# Designing a nanobody against ribosomal protein bL21

The site on bacterial large ribosomal subunit protein bL21 posed a problem of mixed chemistry. It was built mostly from β-strands, with valine, leucine and tyrosine side chains lying among lysines and aspartates. A binder had to cover the apolar surface while accommodating the charges and backbone groups around it. All structures and binding effects described here, however plausible, were computed rather than measured.

Target sequence: MSKEYAVINAGSKQYVVSQGDILRIETVGKEKGEEITFTPIAIKNGDLLVTDKEVLKDKSVKGTVVRNGRAKKIVVFKMKRRKDERKKRGHRQNFTEVKITGIA

Starting nanobody sequence: QVKLEESGGGLVQAGRSLRLSCAASEHISSLILMGWFRQAPGKERESVAVITSDGGLTSYADSVKGRFTISRDNAKKTLYLQMNSLKPEDTAVYYCAAWSKRYGYELSWGQGTQVTVSS

In silico complex, binder last:
């Protein structure tokens, strides 16, 4: 039994998502509870695989903002030995956590 | 992460053919989705052809239907795009993409291969 999924653009990246997935994307300036709509670049639903832009423009992937936050830096495993100014310059990336509520 | 490496691009005359190859770091039968995308200068990246591993389904952009064929060779861990009857409008960087659930939600991309079709 194949699970429905879609490929979406979110910020500068592409994601494969299904209803119910919770993922972090680049921040989008929306608050918790707000809806986000993505236009898919591909949808698979059962035995149908759709990539035609004219069909896809009438489709949408909906999500709800779960929260906004900052990701942990990818910490250099060498342990910030030179504790220093660089820590406060290594900005953490902001993200928006989104729950995918439907693919229609 | 799935590592992808494209090859086979180049400069060709309109009306001719090219075959692109994409070597994957893992067995392609374990990949949920693979495909070819392209991006021309100043344009958004668009899907060209997509193939699933779970049912062998394929789909093509209207602009390439009848001219391009996506296929795979599981033994060689390679995805192919046969491009026939090339047009100048097909000029773009072509990217291989793949997704396996074990590496999160994000698609994996190759670095791209340039295809230039001259009049």
């Amino acid at each position: 039994m194949s699970k429905e999924y879609a490929v979406i653009n979110a910020g500068s990246k592409q994601y494969v998502v299904s209803q119910g997935d919770i993922l972090r994307i680049e921040t989008v300036g929306k608050e918790k509870g707000e809806e986000i709509t993505f236009t898919p670049i591909a949808i698979k639903n059962g035995d149908l695989l759709v990539t035609d832009k004219e069909v896809l423009k009438d489709k949408s992937v909906k999500g709800t903002v779960v929260r906004n936050g900052r990701a942990k830096k990818i910490v250099v495993f060498k342990m910030k030995r030179r504790k220093d100014e660089r820590k406060k310059r290594g900005h953490r990336q902001n993200f928006t956590e989104v729950k995918i509520t439907g693919i229609a | 992460q799935v590592k992808l490496e494209e090859s086979g691009g180049g400069l060709v005359q309109a009306g001719r053919s090219l075959r692109l190859s994409c070597a994957a770091s893992e067995h392609i039968s374990s990949l949920i989705l693979m495909g070819w995308f392209r991006q021309a200068p100043g344009k958004e990246r668009e899907s060209v052809a997509v193939i699933t591993s779970d049912g062998g389904l394929t789909s093509y952009a209207d602009s390439v239907k009848g001219r391009f064929t996506i296929s795979r060779d599981n033994a060689k861990k390679t995805l192919y795009l046969q491009m026939n009857s090339l047009k100048p409008e097909d000029t773009a960087v072509y990217y291989c993409a793949a997704w396996s659930k074990r590496y999160g939600y994000e698609l994996s991309w190759g670095q791209g291969t340039q295809v230039t079709v001259s009049s």

Residues are numbered sequentially along each chain, not by an antibody scheme. In the starting model, the binder's CDR1 touched target Tyr5, CDR2 covered the stretch from target Lys44 to Thr51, and CDR3 lay along the strand from target Lys13 to Val16. Each trial was made on, and compared with, the best design so far, called the template.

## 1. Ser59Tyr + Trp99Met

Under Ser59Tyr + Trp99Met, predicted binding to the target was worse. In the template, Ser59 in CDR2 hydrogen-bonded to the backbone of target Leu49 and Thr51 and to the Thr51 side chain, while Trp99 in CDR3 rested against target Val16. The variant could not be placed reliably on the target, so its contacts were unknown. Tyrosine may have been too large for the serine's niche, or methionine a poor substitute for a flat ring. Neither change was kept.

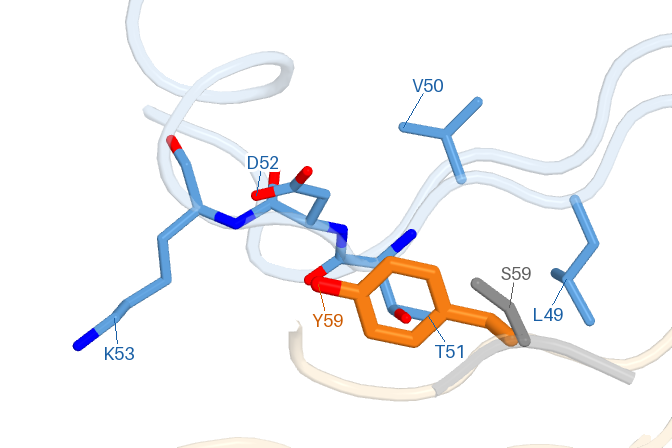
Ser59Tyr overlaid on the template's pose near target Leu49 and Thr51, with the old side chain gray, the new one orange and target residues blue. Each close-up shows one of several predicted models, with close polar atoms joined by dashes; the text goes by what most predictions agree on, which may be fewer bonds.

## 2. Ser59Leu

When Ser59Leu was introduced into the template, predicted binding was greatly weakened. Again no dependable pose emerged. Leucine added bulk and removed the hydroxyl that had bonded to target Leu49 and Thr51, which suggested that this spot suited a small polar side chain. Ser59 stayed.

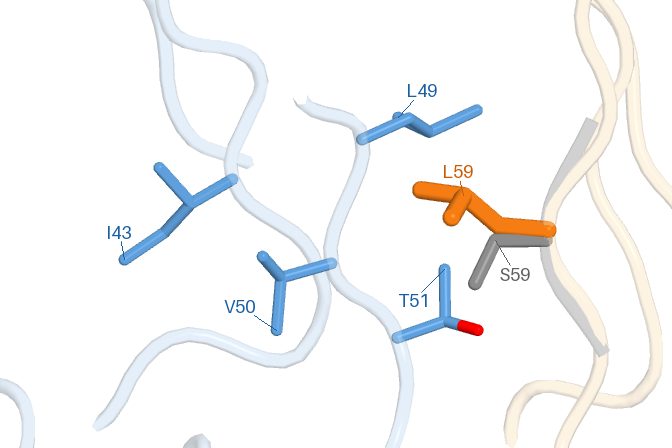
Ser59Leu overlaid on the template's pose beside target Leu49, Val50 and Thr51.

## 3. Trp99Phe

Edited by Trp99Phe, the binder was expected to bind the target much more strongly. Phenylalanine met target Val16 just as tryptophan had, and binder framework Phe37 lost its contact with target Ile41. The contacts alone did not explain so large a gain. Possibly the smaller ring, with no polar NH to satisfy, fitted more easily against the apolar valine. This variant became the template.

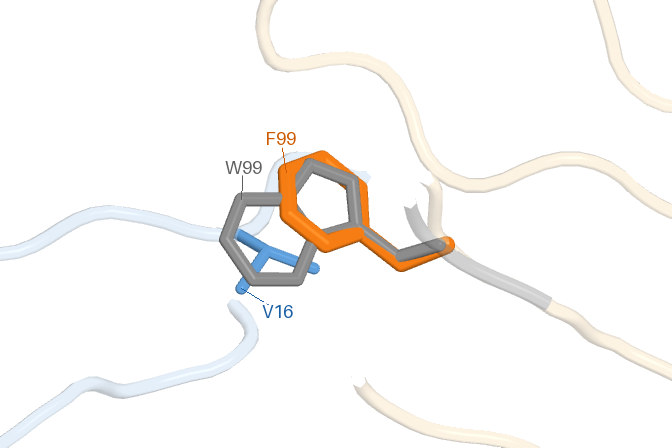
Trp99Phe next to target Val16.

## 4. Thr52Val + Gly55Asp

The Thr52Val + Gly55Asp variant gained predicted affinity. In CDR2, Thr52 had touched target Leu49, and the similarly shaped but apolar valine reached both Leu49 and target Lys44. Gly55 had made no lasting contact, whereas Asp55 formed a salt bridge with Lys44, although it also sat near the like charge of target Asp47.

Binder Asp54 lost its own bridge to Lys44, so the lysine had exchanged partners. The gain could have come from better apolar packing, a better placed charge or both. The two changes were carried forward together.

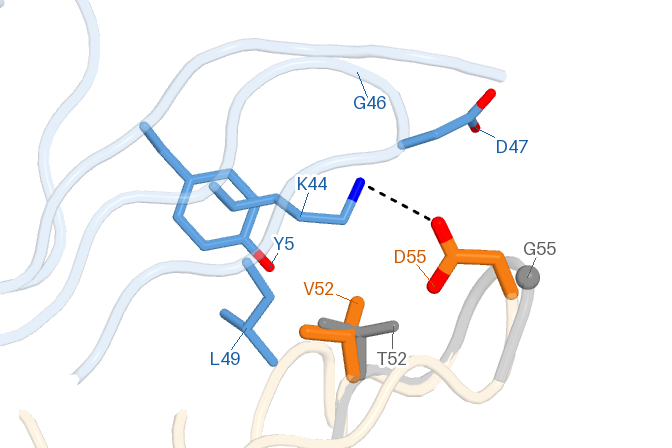
Thr52Val + Gly55Asp with target Lys44, Asp47 and Leu49.

## 5. Phe99Glu + Leu107Asp

Phe99Glu + Leu107Asp was flagged for a large predicted loss of affinity. In the template's CDR3, Phe99 lay against target Val16, and Leu107 touched target Gln14 and shared a backbone hydrogen bond with it. The variant's position on the target was uncertain. Burying carboxylates where apolar groups had been was probably costly, though the cost could not be divided between the two changes. Both were dropped.

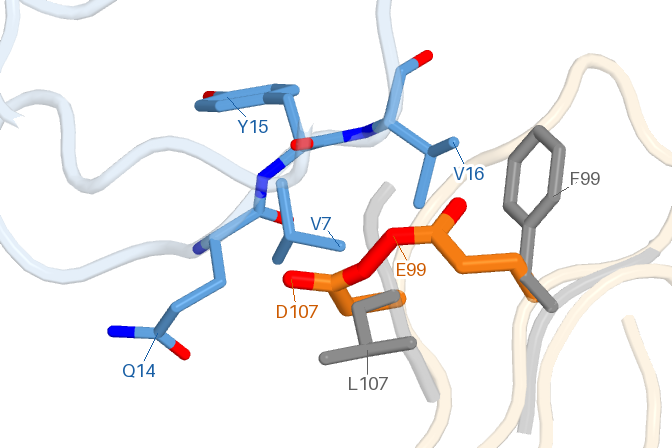
Phe99Glu + Leu107Asp overlaid on the template's pose near target Val7, Gln14 and Val16.

## 6. Leu57Val + Thr58Trp

Under Leu57Val + Thr58Trp, computed binding was far worse. Leu57 in CDR2 had spanned target Lys44, Asp47, Leu48 and Leu49, and the shorter valine no longer reached Leu48. Binder position 58 only grazed Leu49, whether as threonine or tryptophan, so the large ring bought no new contact. The shorter reach or the added bulk may have unsettled CDR2, but the contacts changed little for such a loss. The template was retained.

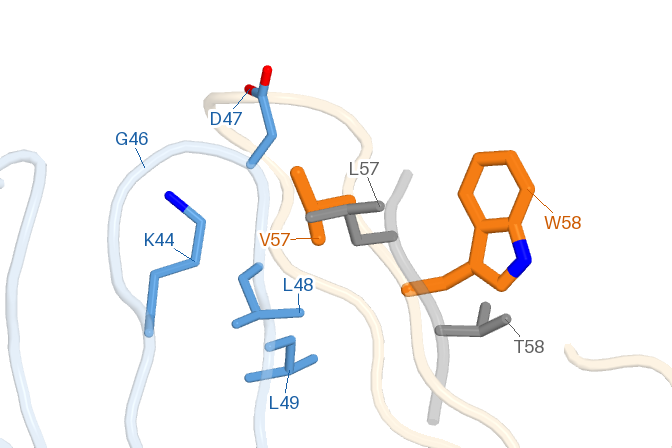
Leu57Val + Thr58Trp beside target Lys44, Asp47, Leu48 and Leu49.

## 7. Tyr103Val

When Tyr103Val was introduced, modelled binding was sharply weakened. Neither side chain at this CDR3 position made a persistent contact with the target, so the interface offered no direct explanation. The tyrosine may have helped to hold the loop in shape, and it was kept.

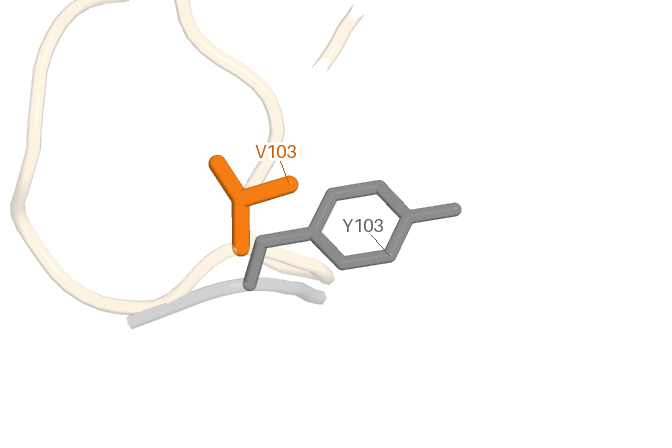
Tyr103Val, with no target residue near enough to be drawn.

## 8. Glu106Pro

With Glu106Pro, the binder was expected to bind much less strongly. Glu106 in CDR3 had lain against target Lys13 and Tyr15 and formed a salt bridge with the lysine. No trustworthy pose was obtained for the variant. Proline removed the charge and restricted the backbone between binder residues 105 and 107, which both hydrogen-bonded to the target strand, and either effect could have mattered. The change was discarded.

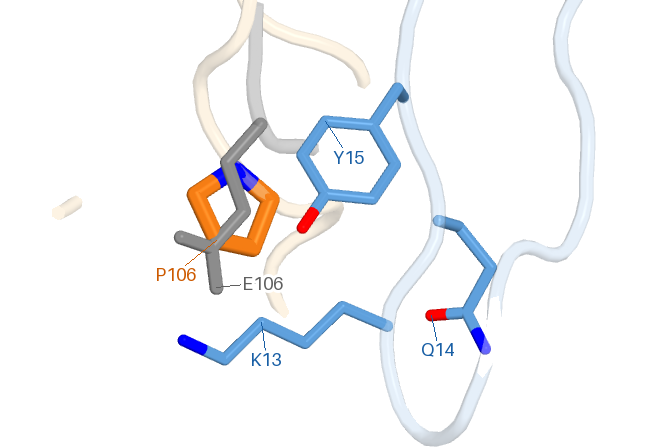
Glu106Pro with target Lys13, Gln14 and Tyr15.

## 9. Leu107Ala

The Leu107Ala variant gained affinity in the prediction. Alanine kept both the backbone hydrogen bond and the packing with target Gln14, so neither required a long side chain. Elsewhere, binder Ile32 and Lys101 picked up contacts with target Val16, and binder Phe99 reached target Val7. Trimming the leucine plausibly let the neighboring residues settle closer to these valines. This variant became the template.

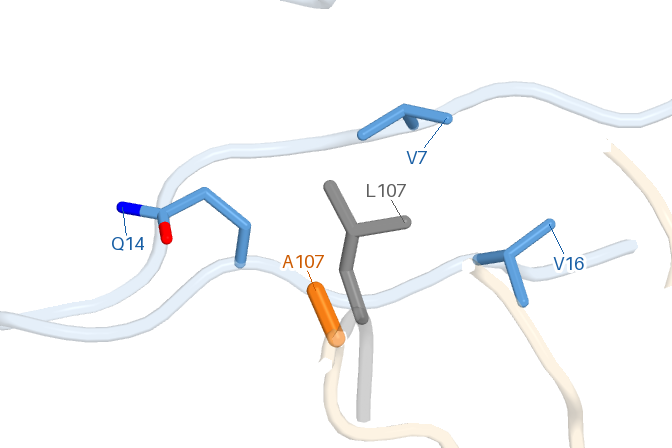
Leu107Ala with target Val7, Gln14 and Val16.

## 10. Leu57Ile + Tyr105Glu

Leu57Ile + Tyr105Glu was flagged for a predicted loss of affinity. Isoleucine preserved the leucine's contacts with target Lys44, Asp47 and Leu49. Tyr105 in CDR3 had lain against target Tyr15, Asp21 and Leu23 and made a backbone hydrogen bond with target Val16, but glutamate merely brushed Tyr15. Contacts from binder Leu33 to target Tyr5 and from binder Lys101 to target Val17 also disappeared. Position 105 was the likelier cause, although this pair alone could not establish that. Neither change was adopted.

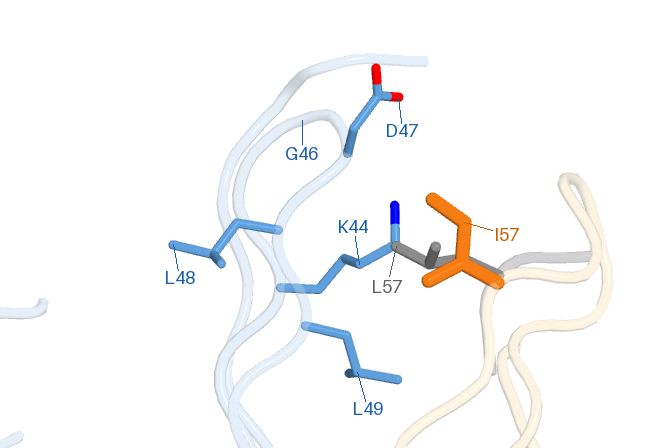
Leu57Ile near target Lys44, Asp47 and Leu49.

## 11. Leu57Ile + Glu106Pro

Under Leu57Ile + Glu106Pro, predicted binding was worse. Ile57 touched target Asp47 and Leu49 but lost Lys44. Pro106 still sat against target Lys13 and Tyr15, without the glutamate's salt bridge. Binder Lys101 also lost its contacts with target Val16 and Val17 and its hydrogen bond to target Ser18, which suggested that CDR3 had shifted. The template stayed as it was.

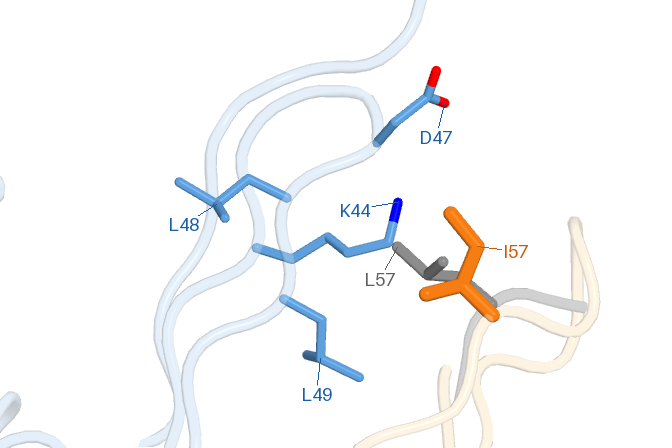
Leu57Ile with target Lys44, Asp47, Leu48 and Leu49.

## 12. Leu57Ile

When Leu57Ile was introduced alone, computed binding was left essentially unchanged. The two isomers covered the same target residues, Lys44, Asp47 and Leu49, so this patch appeared to accept either branching pattern at that size. This pointed to Tyr105Glu and Glu106Pro as the main causes of the losses in trials 10 and 11. With nothing gained, Leu57 was retained.

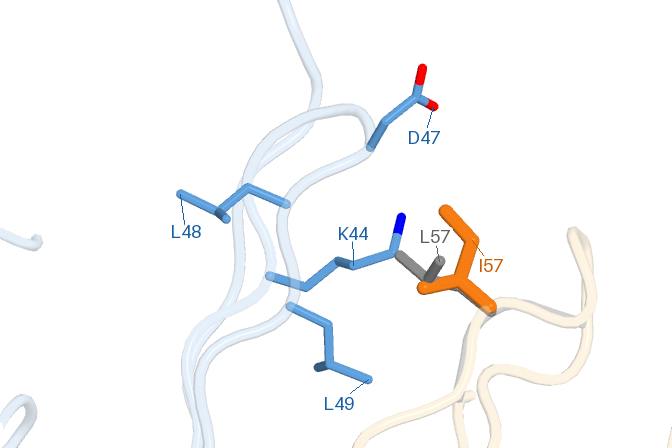
Leu57Ile on its own beside target Lys44, Asp47 and Leu49.

## 13. Ile32Trp + Glu106Tyr

Edited by Ile32Trp + Glu106Tyr, the binder was predicted to bind far less strongly. In CDR1, tryptophan touched target Tyr5 and Val16, as isoleucine had. Tyr106 gave up the glutamate's salt bridge and packing at target Lys13 and Tyr15, and only skimmed target Gln14.

Binder Phe99 gained a contact with target Ile41 but lost Val16, while binder Val50 left target Leu49 and binder Lys101 left target Val17. The missing charge and the extra bulk could both have contributed to this rearrangement. Both changes were rejected.

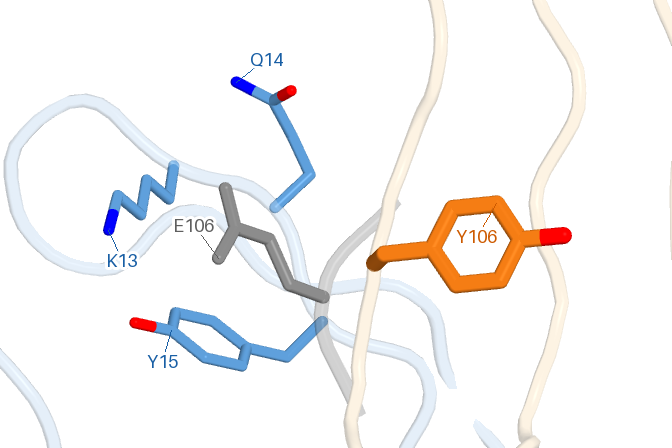
Glu106Tyr with target Lys13, Gln14 and Tyr15.

## 14. Ser59Arg + Ala107Val

The Ser59Arg + Ala107Val variant lost a great deal of predicted affinity. Arginine touched target Leu49 and hydrogen-bonded to its backbone, but the serine's bond and packing with target Thr51 were gone. Binder Val50 also parted from Thr51. Val107 kept the alanine's interactions with target Gln14 and added a contact with target Tyr15. The result fitted the earlier signs that both positions preferred small residues, though it isolated neither change. Neither was kept.

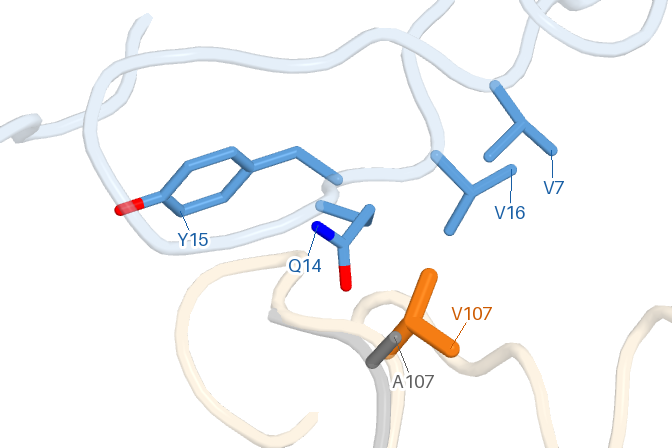
Ala107Val among target Val7, Gln14, Tyr15 and Val16.

## 15. Glu106Pro

Glu106Pro, now made alone on the template carrying Ala107, was flagged for a predicted loss of affinity. Proline stayed against target Lys13 and Tyr15 but could not form the salt bridge. Next door, binder Tyr105 lost its contact with Tyr15 and its backbone hydrogen bond to target Val16, and binder Lys101 lost target Val17. The loss was milder than in trial 8, and the contacts suggested that proline disturbed the strand pairing as well as the charge pairing. Glu106 stayed.

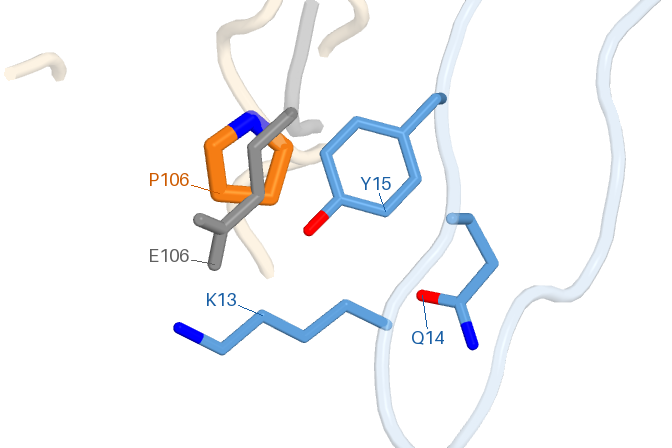
Glu106Pro beside target Lys13 and Tyr15.

## 16. Tyr103Val

Under Tyr103Val, repeated on the template carrying Ala107, predicted binding was far worse. Position 103 again had no stable target contact before or after, but binder Tyr105 lost its contact with target Leu23. This was consistent with an indirect role for Tyr103 in supporting CDR3, although it did not account for the size of the loss. The change was dropped.

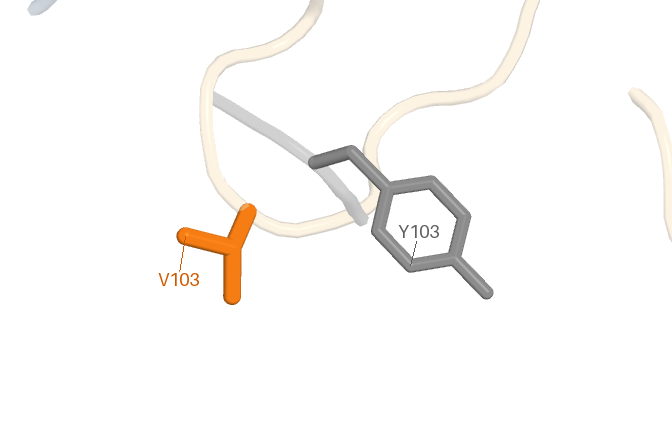
Tyr103Val in close-up, with no target residue within drawing range.

## 17. Tyr105Glu

When Tyr105Glu was introduced alone, modelled binding was weakened. As in trial 10, the tyrosine's contacts with target Tyr15, Asp21 and Leu23 and its backbone bond to Val16 gave way to a marginal contact with Tyr15. Binder Leu33 also lost target Tyr5, and binder Val50 lost target Leu49. Glutamate probably lacked the broad surface needed to cover this patch, and it may have been repelled by Asp21. Tyr105 was retained.

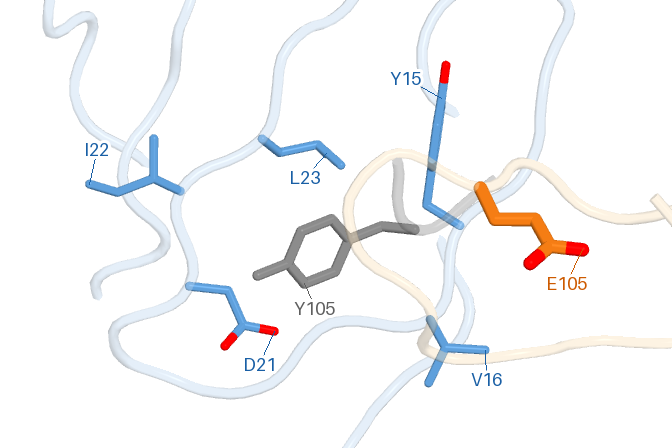
Tyr105Glu with target Tyr15, Val16, Asp21 and Leu23.

## 18. Thr58Ala

With Thr58Ala, the binder was expected to bind about as strongly as before. Both side chains only grazed target Leu49. The binder's framework gained a contact from Phe37 to target Ile41, a salt bridge from Glu46 to target Lys53 and a hydrogen bond from Ser47 to target Thr51. Meanwhile, binder Leu33 left target Tyr5, binder Asp55 lost its bridge to target Lys44, and binder Ser59 lost its bond to Thr51. These shifts may have offset one another, and the template was not replaced.

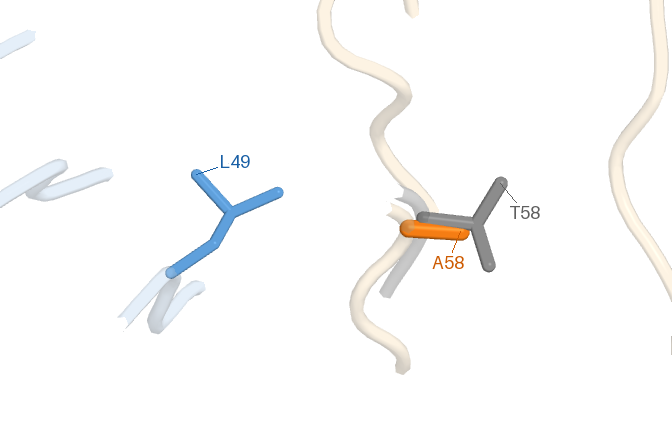
Thr58Ala near target Leu49.

## 19. Val52Leu

The Val52Leu variant lost predicted affinity. Leucine touched target Lys44 and Leu49, as valine had. However, binder Asp55 lost its salt bridge with Lys44, binder Leu57 left target Asp47, and binder Leu33 left target Tyr5. The longer side chain probably displaced its neighbors without adding useful contact of its own. Val52 was kept.

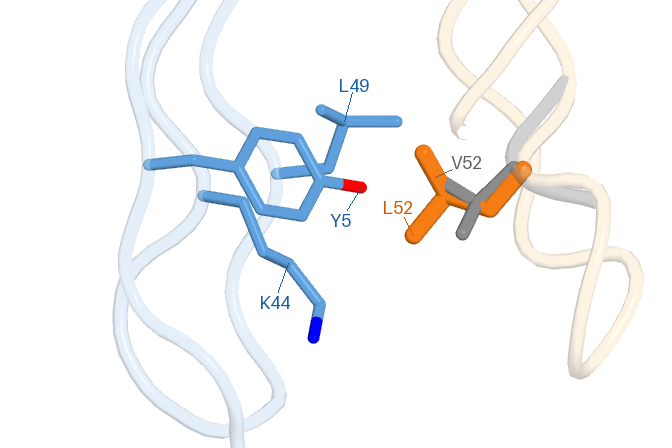
Val52Leu with target Tyr5, Lys44 and Leu49.

## The resulting design

The best design was the one from trial 9, which carried Thr52Val + Gly55Asp + Trp99Phe + Leu107Ala. It was predicted to bind far better than the starting nanobody, and its interface was modelled with confidence.

Final sequence: QVKLEESGGGLVQAGRSLRLSCAASEHISSLILMGWFRQAPGKERESVAVIVSDDGLTSYADSVKGRFTISRDNAKKTLYLQMNSLKPEDTAVYYCAAFSKRYGYEASWGQGTQVTVSS

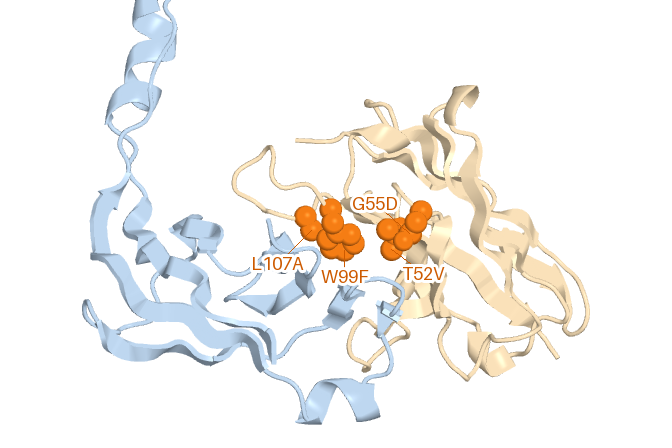
The whole final complex, with the target pale blue, the binder pale orange and the side chains that differ from the start shown as orange spheres.

## What this target wants from a binder

Along the target strand from Lys13 to Val16, the predictions favored a CDR3 that paired backbone to backbone through binder positions 105 and 107. They favored a tyrosine at 105 to cover target Tyr15, Asp21 and Leu23, a glutamate at 106 facing target Lys13, and alanine over leucine at 107. Over target Val7 and Val16, phenylalanine at 99 did much better than tryptophan. Binder Ile32, Leu33, Lys101 and Trp109 completed this side of the modelled interface, but none was changed alone.

Around target Lys44, Leu49 and Thr51, the predictions favored a compact CDR2. This meant valine at 52 together with an aspartate at 55 to meet the lysine, leucine or isoleucine at 57, and a small hydrogen-bonding serine at 59. Position 58 contributed little directly and tolerated alanine.

The changes to avoid, on these predictions, were extra bulk at binder positions 52 and 59, proline at 106, glutamate at 105, and acids at 99 and 107 together. Replacing Tyr103 with valine was also strongly disfavored, even though that residue made no lasting contact with the target. Overall, the models favored close fit over size, since the isolated changes that improved predicted binding both made a side chain smaller.